Scientist: How can a small helical binder grip a surface that mixes exposed aromatic rings and prolines with charges of both signs? That is the problem posed by this site on the abasic site processing protein from Burkholderiales.

The target sequence is MCNRYETPDELAVQRYWQVGRQDATAPWPRGVFPRAPGPFIRRAREAAGYERELVVGQWGLIPWFAKEAKLKYPTNNARSEELEQKASYKEPWKRGQRCIIPAATFDEPNWETGHNVWWRFRRTDGDPWGLAGLWNTWTDKATGEVLESYTMLTINADEHPLMRRMHKPDPKASADHPDKRSVIPLDPSDFDRWLEGTPAQARALLRLAPVEVFDAGPASD

The starting binder, a 67-residue miniprotein, is MSEWARSYLGMAIAYLRLAREVARSPMAGTREGQALRAAYMRRSARSLSDAIDWIEDHPDGSDDPDR

Modelled complex:
């Protein structure tokens, strides 16, 4: 489960995805933590064409039923296997509210030494990650403020030789089913299908990335 | 200061600066300018609250989700 990542430079995001901002003044930090603002890319809401837009929102999806922007439970990650069963995610998924989360790196804890060593993950080819996500637009009924938010999708990684090594082993989990998670890097050739395809087409893209895509190891100072 | 502390606190400061910019602009006296300034102030307060909650949940400064 990913709880921190680093964004690419905004200019690099704009050039790589061919996008401009919806809100030119909204700031985001280079290091993104749960509930911090971060960039995400979605299909532009206006009916015309195939344009993408860069939006800044909270990394922690705010579902339609929320009374406040801060929930009593975390929503910065969503298990892709359970989207239709989870109240927070089923409507965004049903409505096709998919996004791409640009990342320069993401970090995962590694406990193989008996204590945490943060591992940092880059693409082997030097391009930014395009991580699969869902978004939502929520209106605070008390103030009228409109807030954008997103969640990062994860997939089971028990059979992934690299991602299964991350996180502390759960002593209650079986060795055969440790419930390891991976973010879902999208292939660049799949970006349009992910943003614009049917739910069935999008679900076919929710798969483990090959090990060779990841350039990963202990983070340096 | 840890990386996460810089993220949350930095955002709280950035939003306050944006609220101040609205207050110094030609919009300051308009309904739209007042609403925008209030929205930035609310975003600042939420970012600061997140910084406080994180500090209280991580008294040793660790951001390890597995601890």
């Amino acid at each position: 489960m990913c709880n921190r990542y680093e964004t690419p430079d905004e200019l690099a995001v704009q050039r790589y995805w061919q996008v401009g901002r919806q809100d030119a003044t909204a700031p985001w930090p280079r290091g993104v933590f749960p509930r911090a603002p971060g960039p995400f890319i979605r299909r532009a809401r206006e009916a015309a064409g195939y344009e993408r837009e860069l939006v800044v929102g909270q990394w922690g999806l705010i579902p339609w039923f929320a009374k406040e922007a801060k929930l009593k439970y975390p929503t910065n990650n969503a298990r892709s296997e359970e989207l239709e069963q989870k109240a927070s995610y089923k409507e965004p998924w049903k409505r096709g509210q998919r996004c791409i989360i640009p990342a320069a790196t993401f970090d995962e804890p590694n406990w193989e030494t008996g204590h945490n060593v943060w591992w940092r993950f880059r693409r082997t080819d030097g391009d930014p990650w395009g991580l699969a996500g869902l978004w939502n637009t929520w209106t605070d009924k008390a103030t009228g403020e409109v807030l954008e938010s997103y969640t990062m999708l994860t997939i089971n990684a028990d059979e992934h030789p690299l991602m299964r090594r991350m996180h502390k082993p759960d002593p209650k989990a079986s060795a055969d089913h440790p419930d390891k998670r991976s973010v879902i890097p999208l292939d660049p050739s799949d970006f349009d299908r992910w943003l614009e395809g049917t739910p069935a087409q999008a679900r076919a893209l929710l798969r483990l990335a090959p090990v060779e895509v990841f350039d990963a190891g202990p983070a340096s100072d | 200061m840890s990386e996460w502390a810089r993220s949350y606190l930095g955002m709280a400061i950035a939003y306050l600066r944006l609220a101040r910019e609205v207050a110094r602009s030609p919009m300051a006296g308009t309904r739209e300018g007042q609403a925008l300034r209030a929205a930035y102030m609310r975003r600042s307060a939420r970012s600061l609250s997140d910084a406080i909650d994180w500090i209280e949940d991580h008294p040793d400064g660790s951001d390890d989700p597995d601890r």

Colleague: All structures and outcomes here are inferred from computer predictions of the interface, and none is measured. Each trial alters the parent sequence, meaning the best design so far.

Scientist: In the binder's second helix, Arg43 forms a salt bridge with target Glu145. Is predicted binding tighter or looser after R43Q?

Colleague: Much looser, and the model cannot place the binder reliably. Glutamine is polar but neutral, so losing the charge pair is a likely cause.

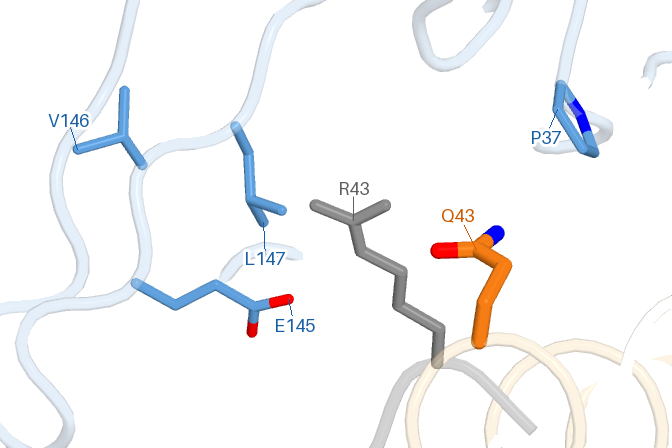
R43Q beside target Glu145, Val146 and Leu147, with the old side chain gray, the new one orange and target residues blue. These views use one predicted model apiece and draw its polar contacts as dashes; some don't hold up in repeat predictions, and the text doesn't count them.

Scientist: R43F+D64Y alters that arginine along with Asp64, which lies in the binder's tail against target Trp111 and hydrogen-bonds to target Asn116. Will the target be bound less tightly in the model?

Colleague: Yes, far less tightly, with no dependable pose. Phenylalanine cannot form the salt bridge, though either mutation could be responsible.

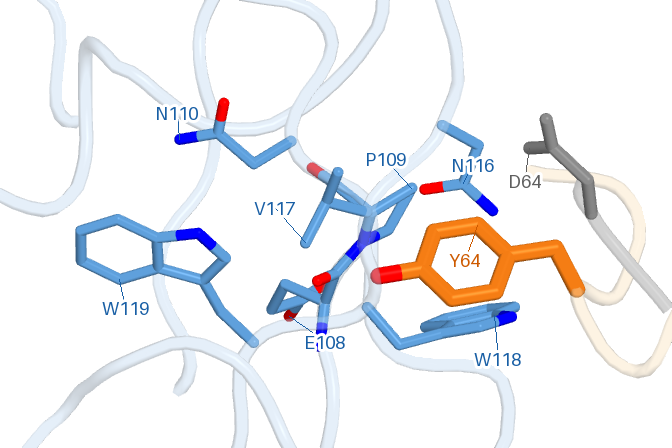
D64Y laid onto the parent's pose, near target Pro109, Asn116 and Trp118.

Scientist: Binder Leu18 rests on target Pro27, and binder Tyr40 hydrogen-bonds to target Thr25. Does L18E+Y40E make the modelled association less stable?

Colleague: Yes, much less stable, and the placement becomes uncertain. A carboxylate probably makes a poor cover for a proline ring, but the two effects cannot be separated.

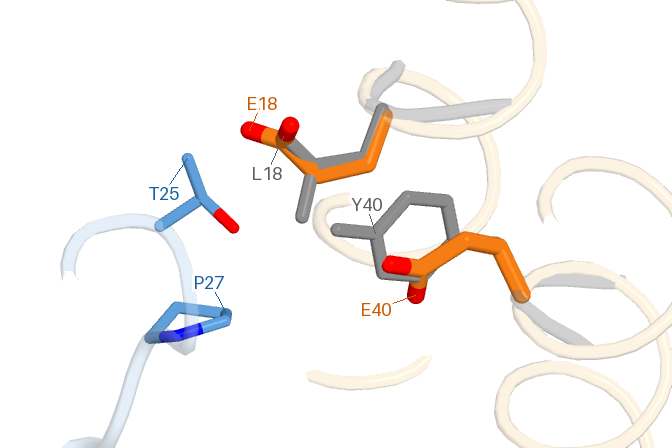
L18E+Y40E laid onto the parent's pose, with target Thr25 and Pro27.

Scientist: Y8N+M11F is in the binder's first helix. Tyr8 touches target Phe33 and hydrogen-bonds to the Pro34 backbone, while Met11 nestles among target Pro27, Trp28, Pro29 and Pro37. Tighter or looser in the prediction?

Colleague: Far looser, with no settled arrangement. Asparagine gives up nonpolar surface, and a rigid ring may fit poorly where flexible methionine sits.

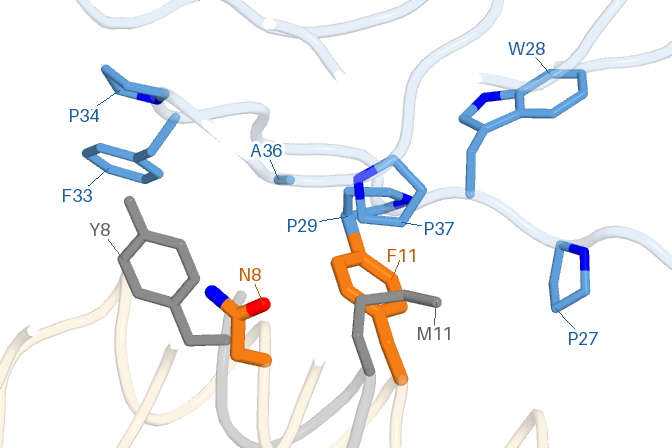
Y8N+M11F among target Pro27, Trp28, Pro29, Phe33, Pro34 and Pro37.

Scientist: Take D64Y alone, replacing the aspartate that meets target Trp111 and Asn116. Is the target expected to be bound less tightly?

Colleague: Yes, less tightly. The tyrosine only grazes target Arg4 and Trp118, and binder Asp66 stops packing against target Trp111 and Lys168. The ring seems to unsettle the tail.

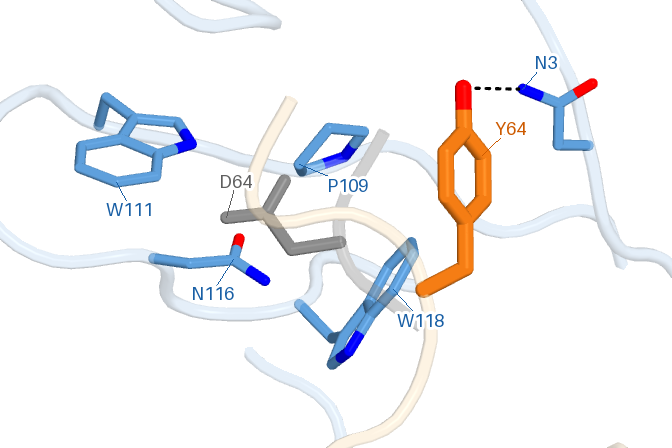
D64Y with target Trp111, Asn116 and Trp118.

Scientist: Binder Ala39 touches target Glu145, and binder Asp50 forms salt bridges with target Arg35 and Lys70. Does A39K+D50F destabilize the predicted association?

Colleague: No, it becomes much more stable, and this is the new parent sequence. Lys39 lies against Glu145, while Phe50 packs on Arg35 and Lys70. Binder Ser49 gains a hydrogen bond to Lys70, binder Arg46 reaches target Ala69, and binder Tyr8 packs on target Pro34. Long basic side chains have hydrocarbon stems that a ring can cover, and lysine suits an acidic neighbour. Either mutation, or both, could explain the gain.

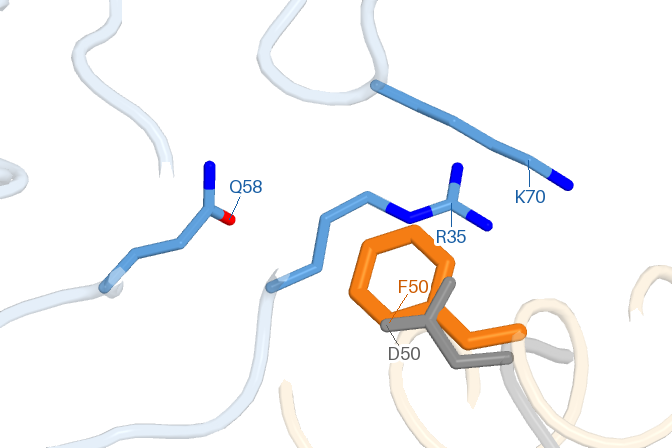
D50F with target Arg35, Gln58 and Lys70.

Scientist: Binder Lys39 and Arg43 now both lie against target Glu145, the arginine in a salt bridge. Tighter or looser computed binding after K39D+R43K?

Colleague: Much looser, without a trustworthy pose. Aspartate may repel Glu145, and lysine may not reproduce arginine's reach and hydrogen bonding.

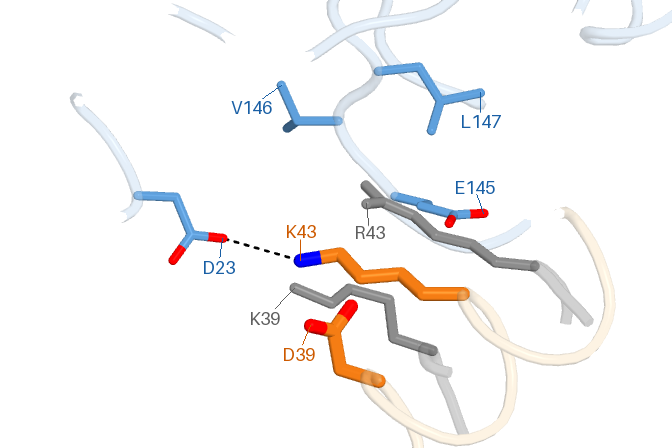
K39D+R43K near target Asp23, Glu145 and Val146.

Scientist: Y8F+R42H changes binder Tyr8, which packs on target Pro34 and bonds to its backbone, and binder Arg42, which touches target Thr143 and pairs with Glu145. Will the modelled grip loosen?

Colleague: Yes, greatly. Phe8 lies on target Arg35 and Ala36, His42 hardly reaches Glu145, and binder Ser49 loses its bond to target Lys70. Shorter, mostly neutral histidine is a plausible culprit, though it is not tested alone.

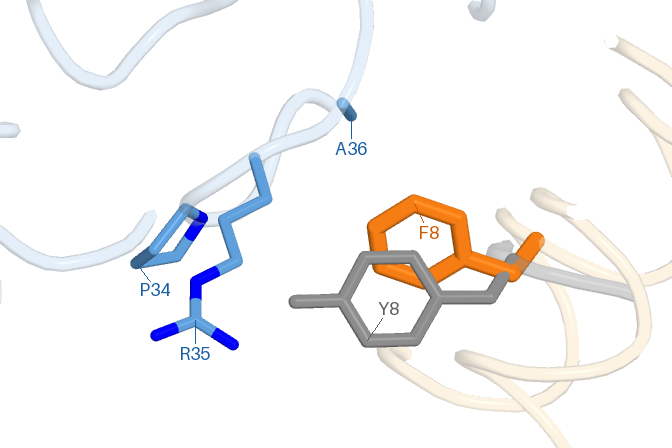
Y8F with target Pro34, Arg35 and Ala36.

Scientist: Y8L replaces that same tyrosine on target Pro34. Does the association become less stable in the prediction?

Colleague: No, more stable, so Leu8 joins the parent sequence. It packs on target Arg35 and Ala36, and binder Asp64 gains a hydrogen bond to target Asn116. Tyrosine's backbone bond is evidently dispensable, and a compact nonpolar group may fit better. Phenylalanine reaches the same residues, which adds suspicion to R42H without proving it.

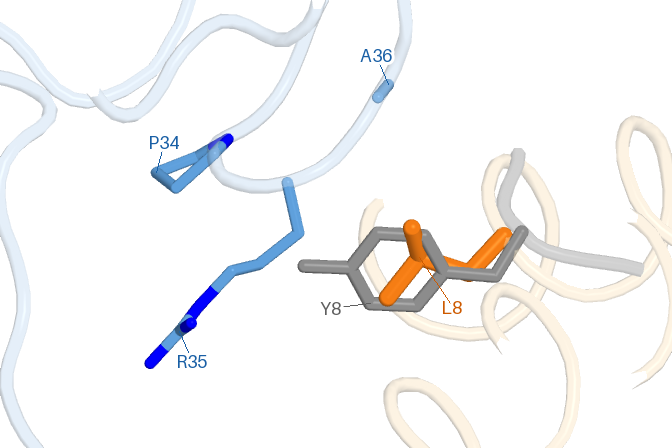
Y8L with target Pro34, Arg35 and Ala36.

Scientist: Binder Ser7 touches target Phe33 and hydrogen-bonds to the backbone of target Gly31. Should we expect tighter or looser binding after S7M?

Colleague: Far looser, and the model finds no convincing placement. Methionine lacks the hydroxyl and is probably too bulky so close to the target backbone.

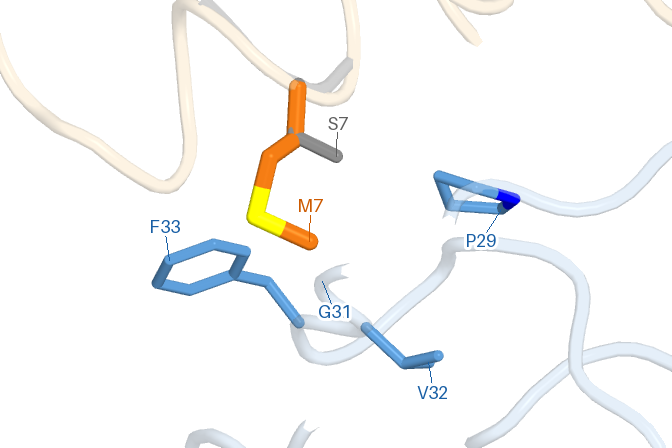
S7M laid onto the parent's pose, by target Pro29, Gly31 and Phe33.

Scientist: R42N+D64E alters the binder's arginine at target Thr143 and Glu145, and its aspartate, now hydrogen-bonded to both target Trp111 and Asn116. Is the target predicted to be held less tightly?

Colleague: Yes, less tightly. Asn42 only brushes its partners. Glu64 keeps the Asn116 bond but not the one to Trp111, and binder Asp66 leaves target Trp111 and His167. A lost salt bridge and an overlong acid could both contribute.

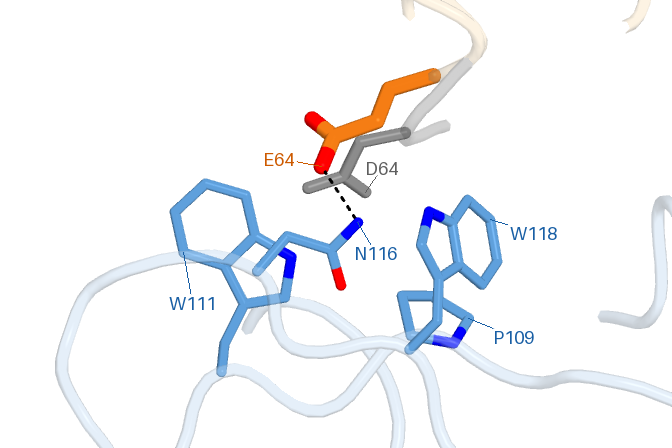
D64E with target Trp111, Asn116 and Trp118.

Scientist: Binder Leu8 covers target Arg35 and Ala36, and binder Arg42 pairs with target Glu145. Does L8E+R42A make the computed association less stable?

Colleague: Yes, far less, leaving the pose unresolved. Glutamate might seem a match for Arg35, but this double mutation sacrifices both nonpolar packing and a salt bridge, and either loss may matter.

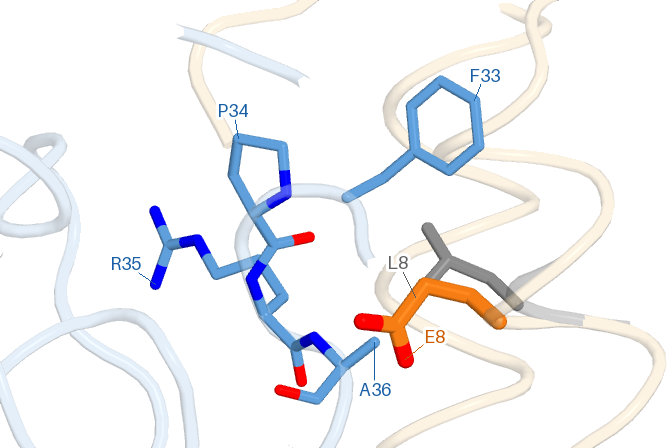
L8E laid onto the parent's pose, near target Phe33, Arg35 and Ala36.

Scientist: Binder Glu3 touches target Phe33 and pairs with target Arg4, while binder Asp64 bonds to target Trp111 and Asn116. Tighter or looser modelled binding after E3K+D64H?

Colleague: Looser. Lys3 finds a salt bridge with target Asp221 but sits near the like charge of target Arg4. His64 merely packs on Asn116, binder Pro65 leaves target Pro109 and Trp118, and binder Asp66 leaves Trp111. Both repulsion and a displaced tail are possible causes.

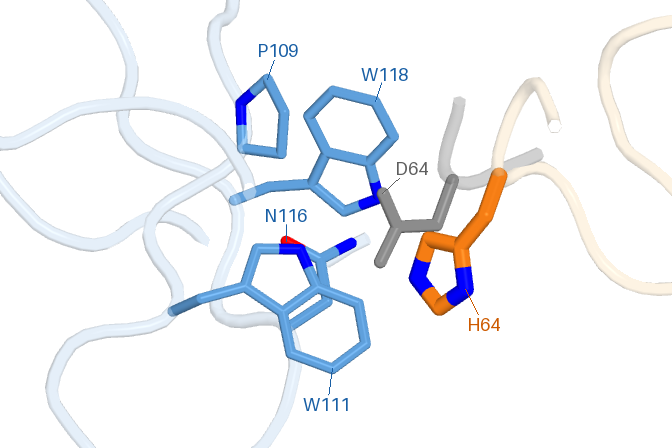
D64H with target Pro109, Trp111, Asn116 and Trp118.

Scientist: F50V replaces the binder's ring on target Arg35 and Lys70. Will the target be bound less tightly in the model?

Colleague: Yes, less tightly. Valine touches target Phe33 and Arg35 but misses Lys70, and the binder shifts, rearranging its first helix's contacts. Nonpolar character alone seems insufficient without the size to span both basic side chains.

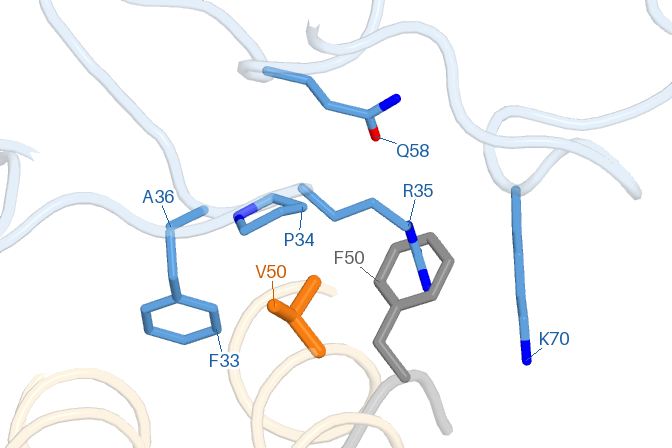
F50V with target Phe33, Arg35 and Lys70.

Scientist: D64N swaps acid for amide in the binder residue bonded to target Trp111 and Asn116. Does that make the predicted association less stable?

Colleague: Yes, much less stable. Asparagine holds Asn116 but loses Trp111, and binder Asp66 parts from target Trp111 and His167. Since the shape hardly changes, the carboxylate itself probably matters. Asp66 loses Trp111 with tyrosine, glutamate and histidine at 64 too, suggesting that aspartate organizes the tail.

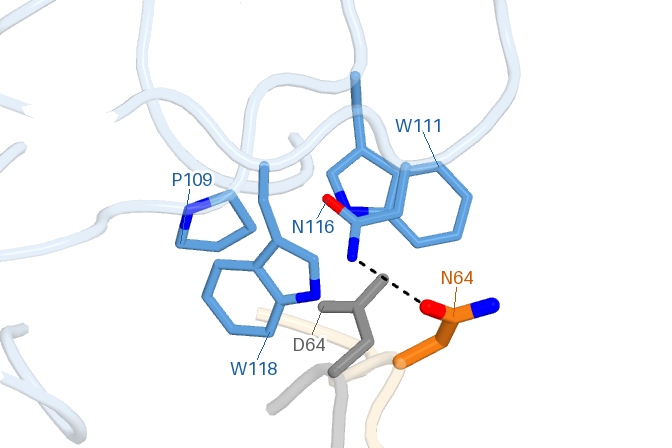
D64N with target Trp111, Asn116 and Trp118.

Scientist: Binder Ser49 hydrogen-bonds to target Lys70. Is expected binding tighter or looser after S49L?

Colleague: Much looser. Leucine makes no lasting contact with the target, and binder Arg46 comes away from target Ala69. The small hydroxyl likely helps secure that loop.

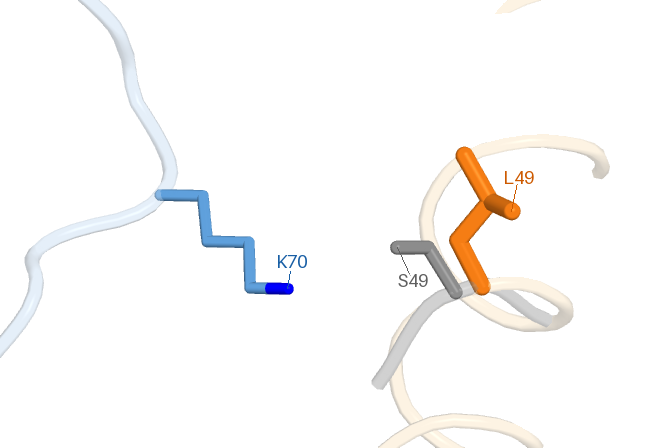
S49L beside target Lys70.

Scientist: Binder Trp4 packs on target Asn3, Phe33 and Pro34. Will W4R loosen the predicted hold on the target?

Colleague: No, it tightens, and the mutation enters the parent sequence. The arginine still packs on Phe33 and Pro34, and binder Arg46 gains contact with target Lys70. Yet the new charge is close to target Arg35, and binder Ser7 loses its bond to target Gly31. The contacts do not clearly explain this gain.

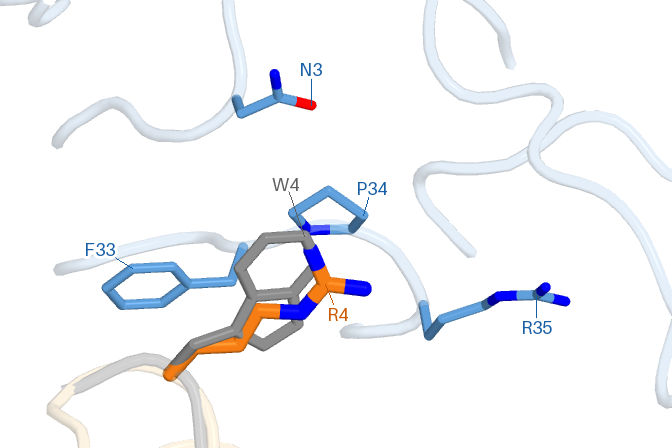
W4R with target Asn3, Phe33, Pro34 and Arg35.

Scientist: Binder Arg42 and Arg43 both pair with target Glu145, and they also meet target Thr143 and the Val146 backbone, respectively. Does R42E+R43E make the modelled association less stable?

Colleague: Yes, far less stable, with no reliable placement. Reversing both charges presumably turns attraction to Glu145 into repulsion.

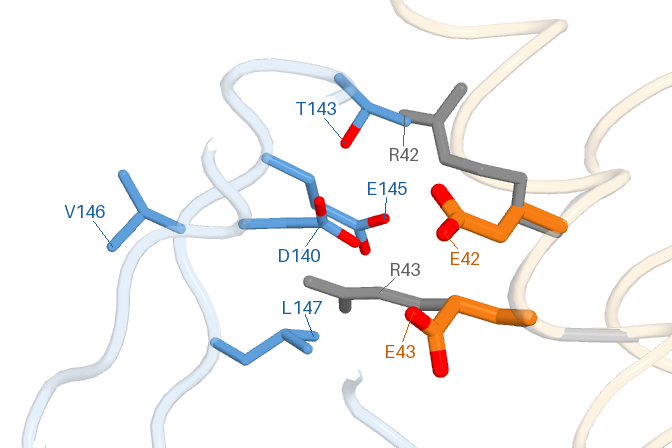
R42E+R43E laid onto the parent's pose, near target Asp140, Thr143 and Glu145.

Scientist: Which design comes out best overall?

Colleague: The one carrying W4R+Y8L+A39K+D50F. It is predicted to bind far better than the starting design, and the model is confident about its interface.

Its sequence is MSERARSLLGMAIAYLRLAREVARSPMAGTREGQALRAKYMRRSARSLSFAIDWIEDHPDGSDDPDR

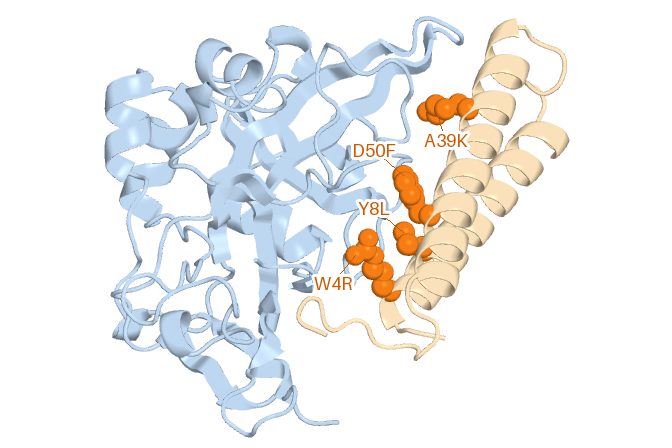
The final complex, with the target pale blue, the binder pale orange and side chains that differ from the start as orange spheres.

Scientist: So what does this target want from a binder?

Colleague: The predictions favor a basic cluster around target Glu145, made of binder Arg42, Arg43 and Arg46, with Lys39 alongside. The evidence is clearest for Arg43, since Lys39 and Arg42 change only in combinations and Arg46 is untested. At target Arg35 and Lys70, they favor a broad ring at binder position 50, next to a small hydrogen-bonding serine at 49.

Along the binder's first helix, they prefer leucine to tyrosine at 8, arginine to tryptophan at 4, and serine to methionine at 7. Binder Met11 and Leu18 supply nonpolar cover for the target's prolines, though neither is tested alone. In the tail, they favor aspartate at 64 against target Trp111 and Asn116, with binder Pro65 and Asp66 in place beside it.

They argue against acids facing target Glu145, bulk at binder positions 7 and 49, a small side chain like valine at 50, and even close mimics of aspartate at 64.